# Designing a minibinder against *Giesbergeria* CheW

The surface covered by this binder is a largely nonpolar patch on the purine-binding chemotaxis protein CheW from *Giesbergeria*, formed by a proline-rich loop, a short strand and the helical region near the C-terminus. All structures and outcomes here are computed, and no change in binding has been measured experimentally.

Target sequence: MLMQTGAPGLATATESVVEAVPVPASQYLMVQLGAERFGMGLVSVREILQYRDLTTVPLVPPLIRGVINLRGAVVPVIDLAVRLGRTAGPVTEQTCIVIVELESTEHLPRGYKMGLVVDAVSQVQELPEADKVPTPEFGTHMRPDFVQAMGRIGGQFVVLLQLERVLWLPEVAIMGALR

Starting binder, 65 residues: RRRRFRRWFLSRRFLRRWRRNYPEGYREQRRFFRENPDISPELEAFLLMLALTQFGFPAEEFFAP

Predicted complex (target, then binder):
Amino acid sequence: MLMQTGAPGLATATESVVEAVPVPASQYLMVQLGAERFGMGLVSVREILQYRDLTTVPLVPPLIRGVINLRGAVVPVIDLAVRLGRTAGPVTEQTCIVIVELESTEHLPRGYKMGLVVDAVSQVQELPEADKVPTPEFGTHMRPDFVQAMGRIGGQFVVLLQLERVLWLPEVAIMGALR
Amino acid sequence: RRRRFRRWFLSRRFLRRWRRNYPEGYREQRRFFRENPDISPELEAFLLMLALTQFGFPAEEFFAP
Repeated sequence: MLMQTGAPGLATATESVVEAVPVPASQYLMVQLGAERFGMGLVSVREILQYRDLTTVPLVPPLIRGVINLRGAVVPVIDLAVRLGRTAGPVTEQTCIVIVELESTEHLPRGYKMGLVVDAVSQVQELPEADKVPTPEFGTHMRPDFVQAMGRIGGQFVVLLQLERVLWLPEVAIMGALR
Repeated sequence: RRRRFRRWFLSRRFLRRWRRNYPEGYREQRRFFRENPDISPELEAFLLMLALTQFGFPAEEFFAP
């Protein structure tokens, strides 16, 4: 009950410190969308699920693939390719749902979770600051605020996603109606 | 609980227009949320706003400052 939050059990305190420290901001989960690769901060990734049938929501745009019940909490699942301005890929045995959660920010409620459909998940990539460059060109063909940086991997650059902008749930609703 | 979305009732204007202009889709979506009460009010509001945009209520004009 209340002892579960803020109460200093050894395991609880240890888990909080471990969560805050051991996942370096330099680690990215690499995902595939069509022929393109993207990185997302591993610190935000909670689970990777094999794609499964979702509860479809009538009349919502293709951006919303459906909802999924995760241990009693219903979480929306979006098509990440569509969110980034790409075409949705086919569902295959490699298709995954990446469950992400951001810490509370000025723009997102605490513990806000969303599922992101991706065509595949490949690996965790270490990208120290020396391998991150600003996007000098805007040829990513997506909203610039969805880009955190470009990551240098070998001789190629990969978009590193700004998840707090990608995951902005009230983006449509805040655009006027609920303020 | 409706207070958490303090301006969600502005969407009732859009819901009335939606019901008038596309009554079967309106009824289908309202039935869906009634049948899925575990969907939080926040998620319902988000999903409804997305659907309203698809039916000729352009978010840009409605949400313009």

The binder's fourth helix runs along this patch. Its Leu43 meets target Val74 and Pro76, Phe46 meets target Leu169, and Leu47, Leu50, Ala51, Gln54 and Phe55 line the target loop between Val57 and Ile64. From the third helix, Glu28, Gln29 and Phe32 gather around target Pro58. Each design is built on the best so far, called the working design. Residues belong to the binder unless assigned to the target.

## Arg7Lys/Leu10Pro/Asp38Asn/Phe46Lys

Arg7Lys/Leu10Pro/Asp38Asn/Phe46Lys is disfavored by the calculation, so the starting sequence remains the working design. The variant cannot be placed reliably on CheW. Previously, Phe46 rests on target Leu169 and Arg7 on target Leu178. Lys46 may bring charge into a nonpolar contact, and Pro10 may disrupt the first helix, but these effects cannot be separated.

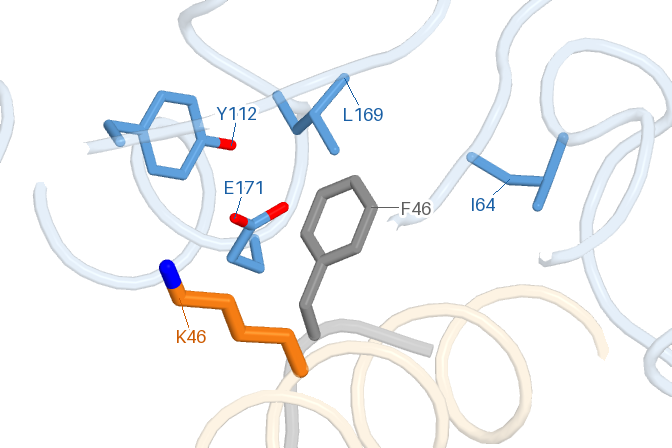
Phe46Lys near target Ile64, Tyr112, Leu169 and Glu171, with the old side chain gray, the new one orange and target residues blue. In every panel, a dashed line is a polar contact in that particular model; the discussion ignores those that don't recur across predictions.

## Gln54Glu/Ala59Ile

The calculation favors Gln54Glu/Ala59Ile, which becomes the working design. Glu54 stays against target Pro61 but gives up the glutamine's hydrogen bonds to the target backbone at Leu59 and Val60. Where alanine has no steady partner, Ile59 reaches from the fifth helix to target Pro170 and Glu171, and Thr53 gains a hydrogen bond to that glutamate. The added packing plausibly outweighs the lost bonds, although neither swap is tested alone.

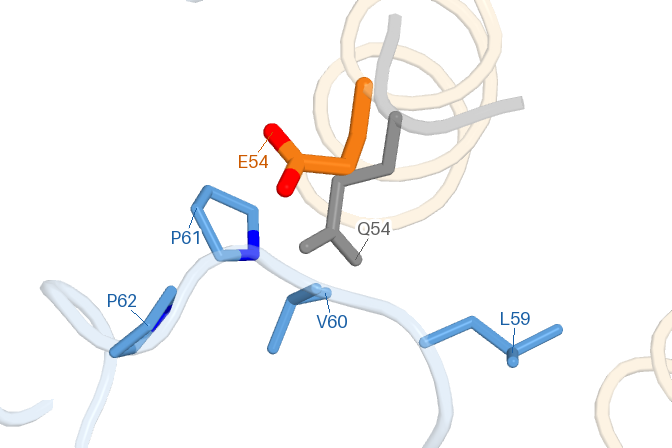
Gln54Glu beside target Leu59, Val60, Pro61 and Pro62.

## Arg30Leu/Leu50His

Arg30Leu/Leu50His is strongly disfavored and is set aside. Position 30 has no lasting target contact in either form, and His50 keeps the leucine's partners, target Pro61, Ile64 and Glu171. Phe46 gains target Ile64, while Thr53 loses its hydrogen bond. These modest shifts do not explain so large a decline.

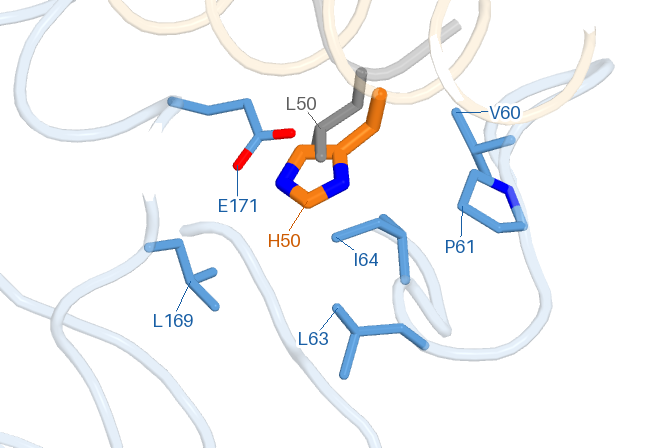
Leu50His among target Pro61, Ile64, Leu169 and Glu171.

## Arg2Leu/Phe32Trp/Ile39Gln/Phe55Gly

The calculation heavily disfavors Arg2Leu/Phe32Trp/Ile39Gln/Phe55Gly and finds no dependable arrangement for the complex. In the working design, Phe32 covers target Thr55 through Pro58, Ile39 meets target Val74, and Phe55 meets target Leu59. Tryptophan may crowd the loop, while glutamine and glycine take away nonpolar surface. Any of these could contribute.

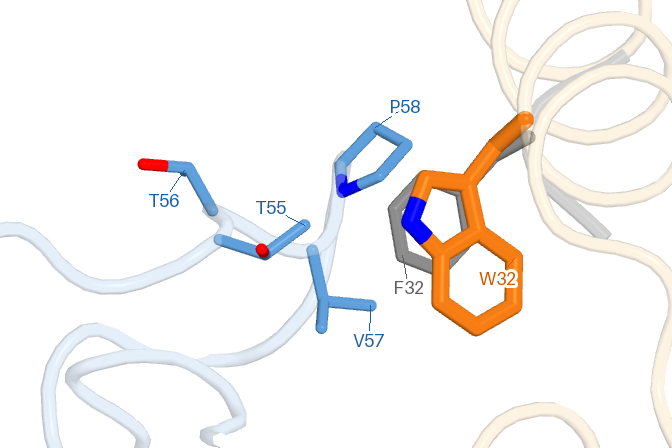
Phe32Trp laid onto the earlier pose, beside target Thr55 through Pro58.

## Arg2Tyr/Leu43Trp/Leu50Lys/Phe55Tyr

Arg2Tyr/Leu43Trp/Leu50Lys/Phe55Tyr is disfavored by a wide margin, despite several new contacts. Trp43 keeps target Pro76 and trades target Val74 for Tyr112, Met114 and Met175. Lys50 adds a salt bridge to target Glu171. Tyr55 leaves target Leu59, which Trp18 now touches. Placing lysine's charge beside target Pro61 and Ile64 may cost more than the salt bridge returns, though the other swaps could also be responsible.

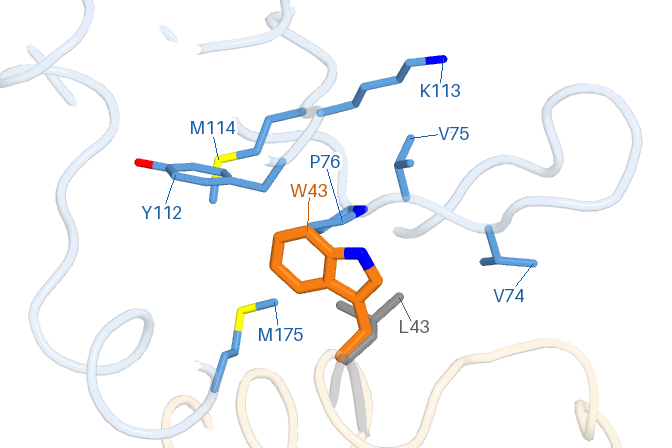
Leu43Trp with target Val74, Pro76, Tyr112, Met114 and Met175.

## Arg6Ala/Gly25Ala/Leu50His/Ala51Val

Arg6Ala/Gly25Ala/Leu50His/Ala51Val is favored by the calculation, and all four swaps are carried forward. Val51 extends the alanine's contact with target Leu59 to the neighboring Val60. Ala6 has no steady partner, and Ala25, like glycine, only grazes target Leu59, although it may stabilize the third helix. Ile59 loses target Pro170.

As in Arg30Leu/Leu50His, His50 keeps the leucine's partners, Phe46 gains target Ile64 and the Thr53 hydrogen bond disappears. The opposite outcomes therefore probably reflect the accompanying swaps.

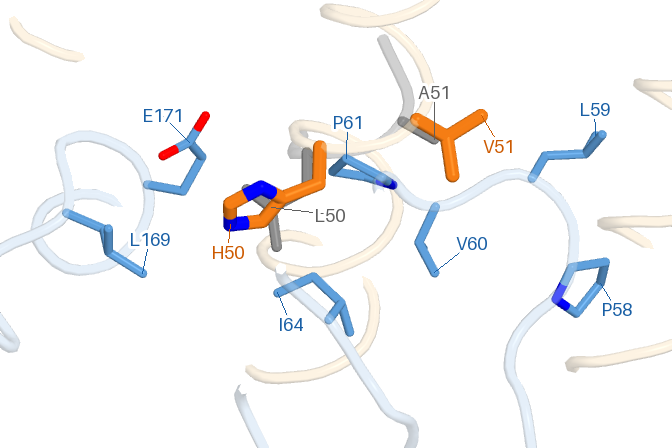
Leu50His and Ala51Val with target Leu59, Val60, Pro61, Ile64 and Glu171.

## Arg4Phe/Phe5Arg/Met49Ala/His50Phe

The calculation is essentially indifferent to Arg4Phe/Phe5Arg/Met49Ala/His50Phe, and the working design stands. Phe50 adds target Leu63 and Leu169 to the histidine's contacts, and Ala49 touches target Glu171 as well as Ile174. However, Arg5 loses the phenylalanine's packing against target Ile174 and Leu178, and Phe46 leaves target Ile64. Gains and losses may cancel.

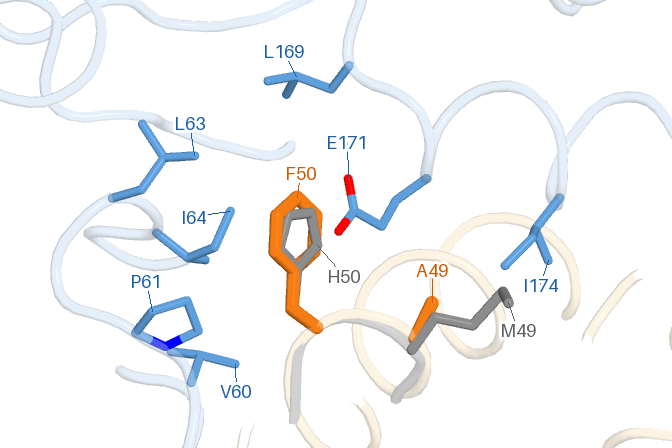
His50Phe and Met49Ala near target Pro61, Leu63, Leu169, Glu171 and Ile174.

## Phe32Leu/Glu42Phe/Glu54Asp/Phe63Ala

Phe32Leu/Glu42Phe/Glu54Asp/Phe63Ala is sharply disfavored, leaving the binder's placement uncertain. Every swap alters an existing contact: Phe32 with target Thr55, Val57 and Pro58; Glu42 with target Met175; Glu54 with target Pro61; and Phe63 with target Pro170, Glu171 and Ile174. Removing both aromatic rings plausibly loosens packing on the loop and the helix at once.

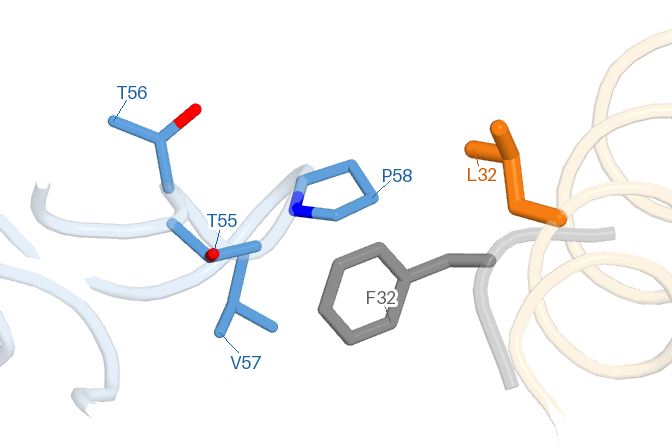
Phe32Leu laid onto the earlier pose, beside target Thr55 through Pro58.

## Phe32Met/His50Arg

The calculation strongly disfavors Phe32Met/His50Arg, yielding no trustworthy complex. Flexible methionine may cover target Val57 and Pro58 less well than a flat ring. Arginine, like lysine earlier, brings a long, charged side chain to the position facing target Pro61 and Ile64. Neither swap is isolated.

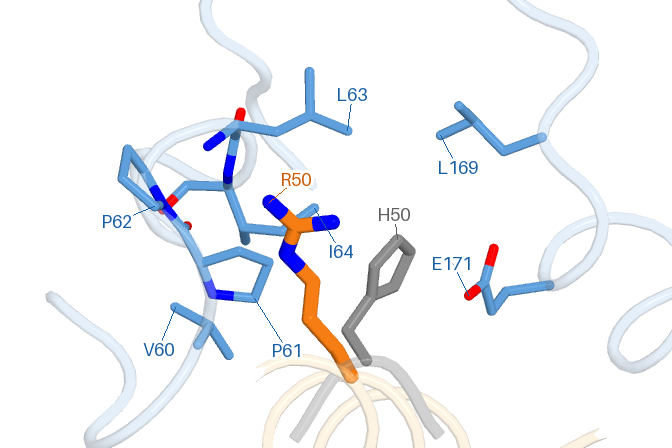
His50Arg laid onto the earlier pose, near target Pro61, Ile64 and Glu171.

## Gln29Ser/Met49Ala

Gln29Ser/Met49Ala is favored and supplies the new working design. Ser29 gives up the glutamine's hydrogen bond to the backbone of target Pro58, while position 49 shifts from target Ile174 to Glu171. The contacts alone do not account for the improvement. Smaller side chains may let the helices settle, but Met49Ala also appears in an earlier neutral design and cannot take the credit by itself.

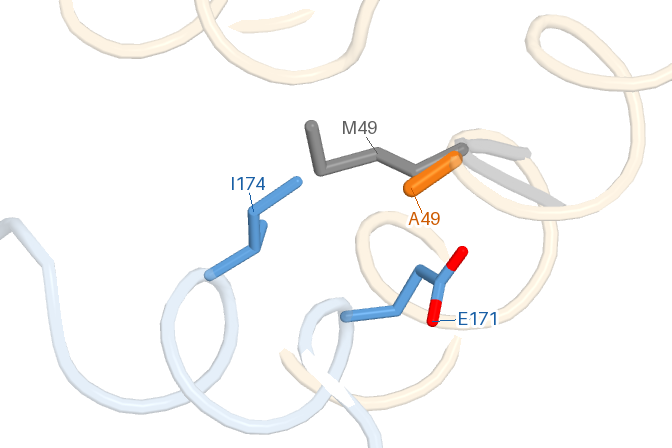
Met49Ala beside target Glu171 and Ile174.

## Phe5Val/Ile39Met/Val51Tyr/Phe63Arg

With Phe5Val/Ile39Met/Val51Tyr/Phe63Arg, the design is heavily disfavored and has no well-defined position on CheW. Phe5 and Ile39 make little or no contact beforehand, whereas Val51 sits against target Leu59 and Val60, and Phe63 against target Ala173 and Ile174. Tyrosine may be too large for the former site, and arginine too polar for the latter.

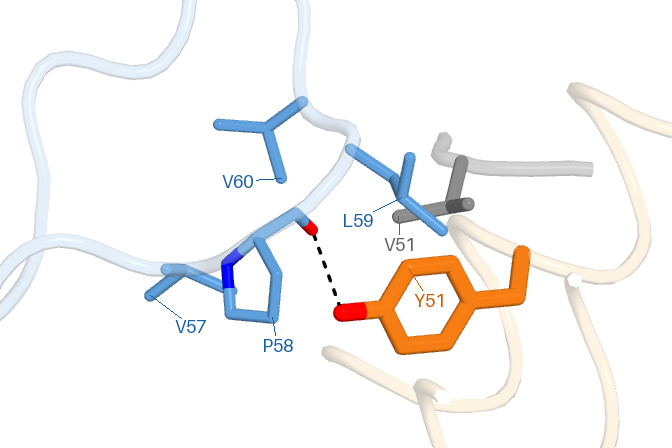
Val51Tyr beside target Val57, Pro58, Leu59 and Val60.

## Ala25Ile/Glu42Asp/Ala45Gly/Ala49Phe

The calculation disfavors Ala25Ile/Glu42Asp/Ala45Gly/Ala49Phe by a large margin. Ile25 now rests on target Leu59, Phe49 adds target Pro170 and Ile174, and Phe5 returns to the interface. Yet the shorter Asp42 loses target Met175 and Arg179, Phe46 loses target Val172 and Met175, and His50 loses target Glu171. Bulk at position 49 may wedge the fourth helix away, while Gly45 may destabilize it.

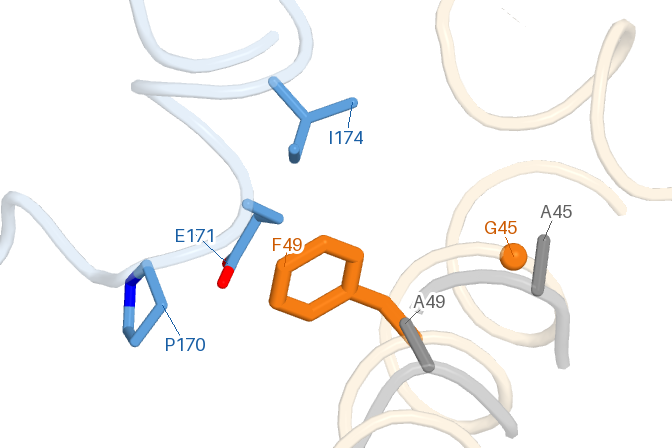
Ala49Phe and Ala45Gly opposite target Pro170, Glu171 and Ile174.

## Arg4Phe/Thr53Arg

Arg4Phe/Thr53Arg is neither clearly favored nor disfavored, and is not retained. Arg53 turns a glancing contact with target Glu171 into a salt bridge, Ile59 loses target Ile174, and position 4 remains without a steady partner. The new charge pair may gain little over the interactions both groups already make with water.

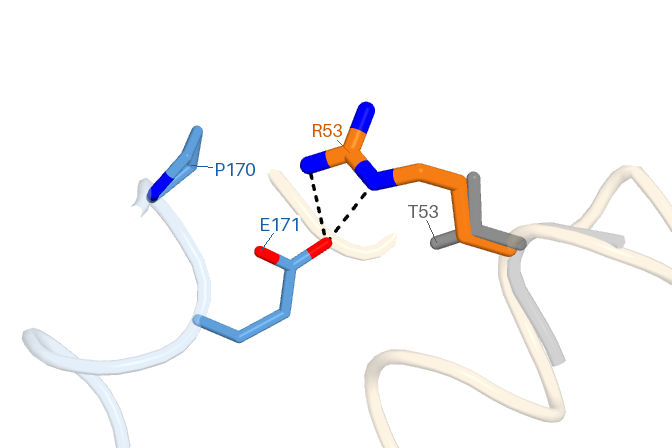
Thr53Arg near target Pro170 and Glu171.

## Ile39Val/Val51Pro

Ile39Val/Val51Pro is strongly disfavored by the calculation, and no reliable pose emerges. The conservative swap at position 39 affects a residue that only brushes target Val67 and Val74. Proline is the likelier cause, since it removes a backbone hydrogen bond from the fourth helix just where Val51 meets target Leu59 and Val60.

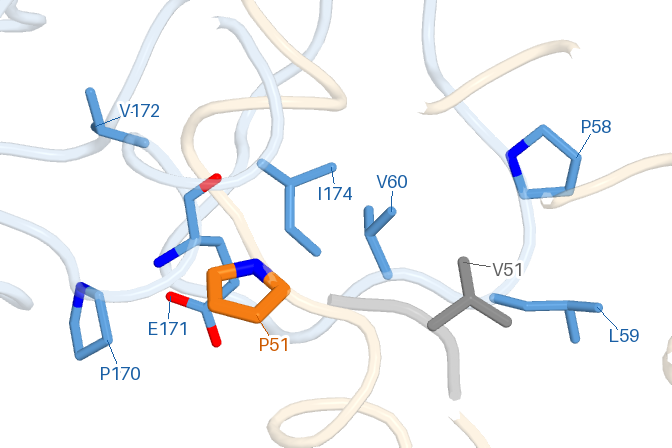
Val51Pro laid onto the earlier pose, with target Pro58, Leu59, Val60 and Glu171.

## Asp38Glu/Phe55His

The calculation disfavors Asp38Glu/Phe55His. The longer Glu38 reaches target Val74 more fully than aspartate does, but His55 retains little of the phenylalanine's contact with target Leu59. Although Glu28 picks up that leucine, Glu42 loses target Met175, and Ile59 loses target Glu171 and Ile174. A smaller, more polar ring probably covers the leucine less well.

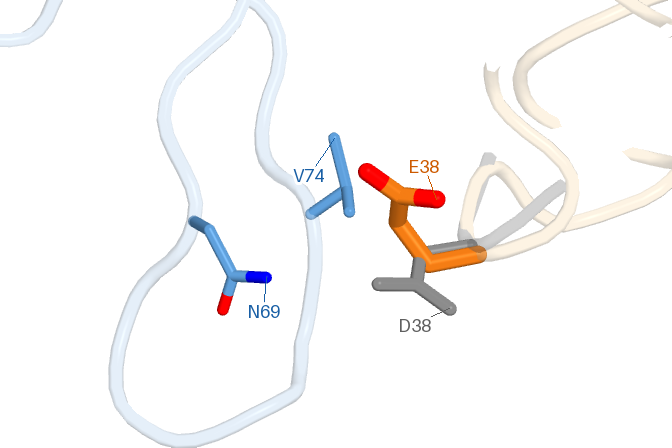
Asp38Glu beside target Asn69 and Val74.

## Phe5Leu/Asp38Glu

Phe5Leu/Asp38Glu comes out about level with the working design, which is kept. Leu5 skims target Leu178, where phenylalanine has no steady contact, and Phe63 gains target Pro170. Glu38 again meets target Val74, and Ile59 loses the same partners. Because these shared changes are tolerated here, Phe55His is the likelier cause of the preceding decline.

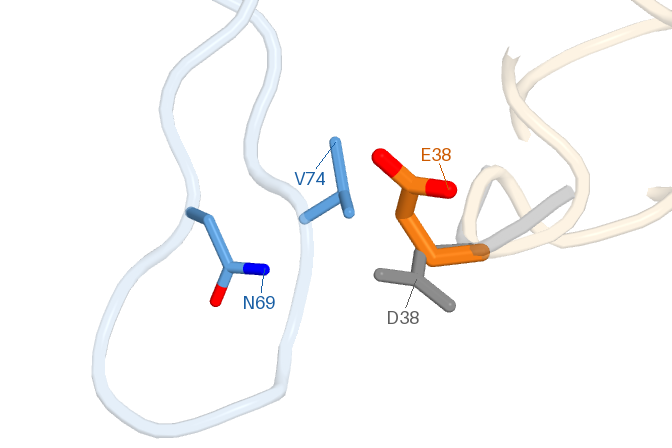
Asp38Glu with target Asn69 and Val74.

## Arg6Ala/Gly25Ala/Gln29Ser/Met49Ala/Leu50His/Ala51Val/Gln54Glu/Ala59Ile

The best design overall is the one reached with Gln29Ser/Met49Ala, carrying these eight accumulated swaps. The calculation greatly favors it over the start and predicts its interface with confidence.

Final sequence: RRRRFARWFLSRRFLRRWRRNYPEAYRESRRFFRENPDISPELEAFLLAHVLTEFGFPIEEFFAP

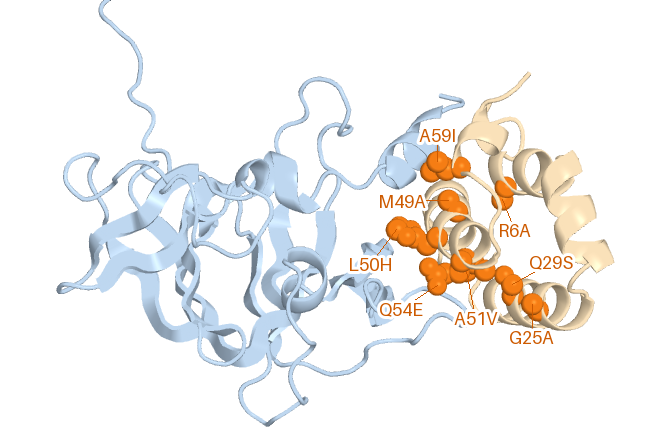
The final complex, with CheW pale blue, the binder pale orange and side chains that differ from the start as orange spheres.

## What CheW asks of a binder

The predictions favor an unbroken fourth helix with a mostly nonpolar face. Leu43 covers target Val74 and Pro76, Leu47 meets target Val57, and aromatic Phe46 spans target Ile64, Pro76 and the C-terminal helical region. The target loop appears best served by phenylalanine at binder positions 32 and 55 and a compact residue such as valine at 51. Position 50 accommodates leucine, histidine or phenylalanine, depending on the other swaps. Along the target's C-terminal region, the preferred arrangement has small Ala49, a glutamate at 42 long enough to reach target Met175 and Arg179, and hydrophobic Ile59, Phe62 and Phe63 around target Ile174.

The predictions disfavor designs that put proline or glycine in the helices, long positive side chains at 46, 50 or 63, or large rings at 49 or 51, as well as those replacing Phe32, Phe55 or Phe63. Added salt bridges to target Glu171 bring no evident benefit. Because the swaps come in groups, these preferences remain inferences, but together they suggest that nonpolar fit matters more to predicted binding than simply adding contacts.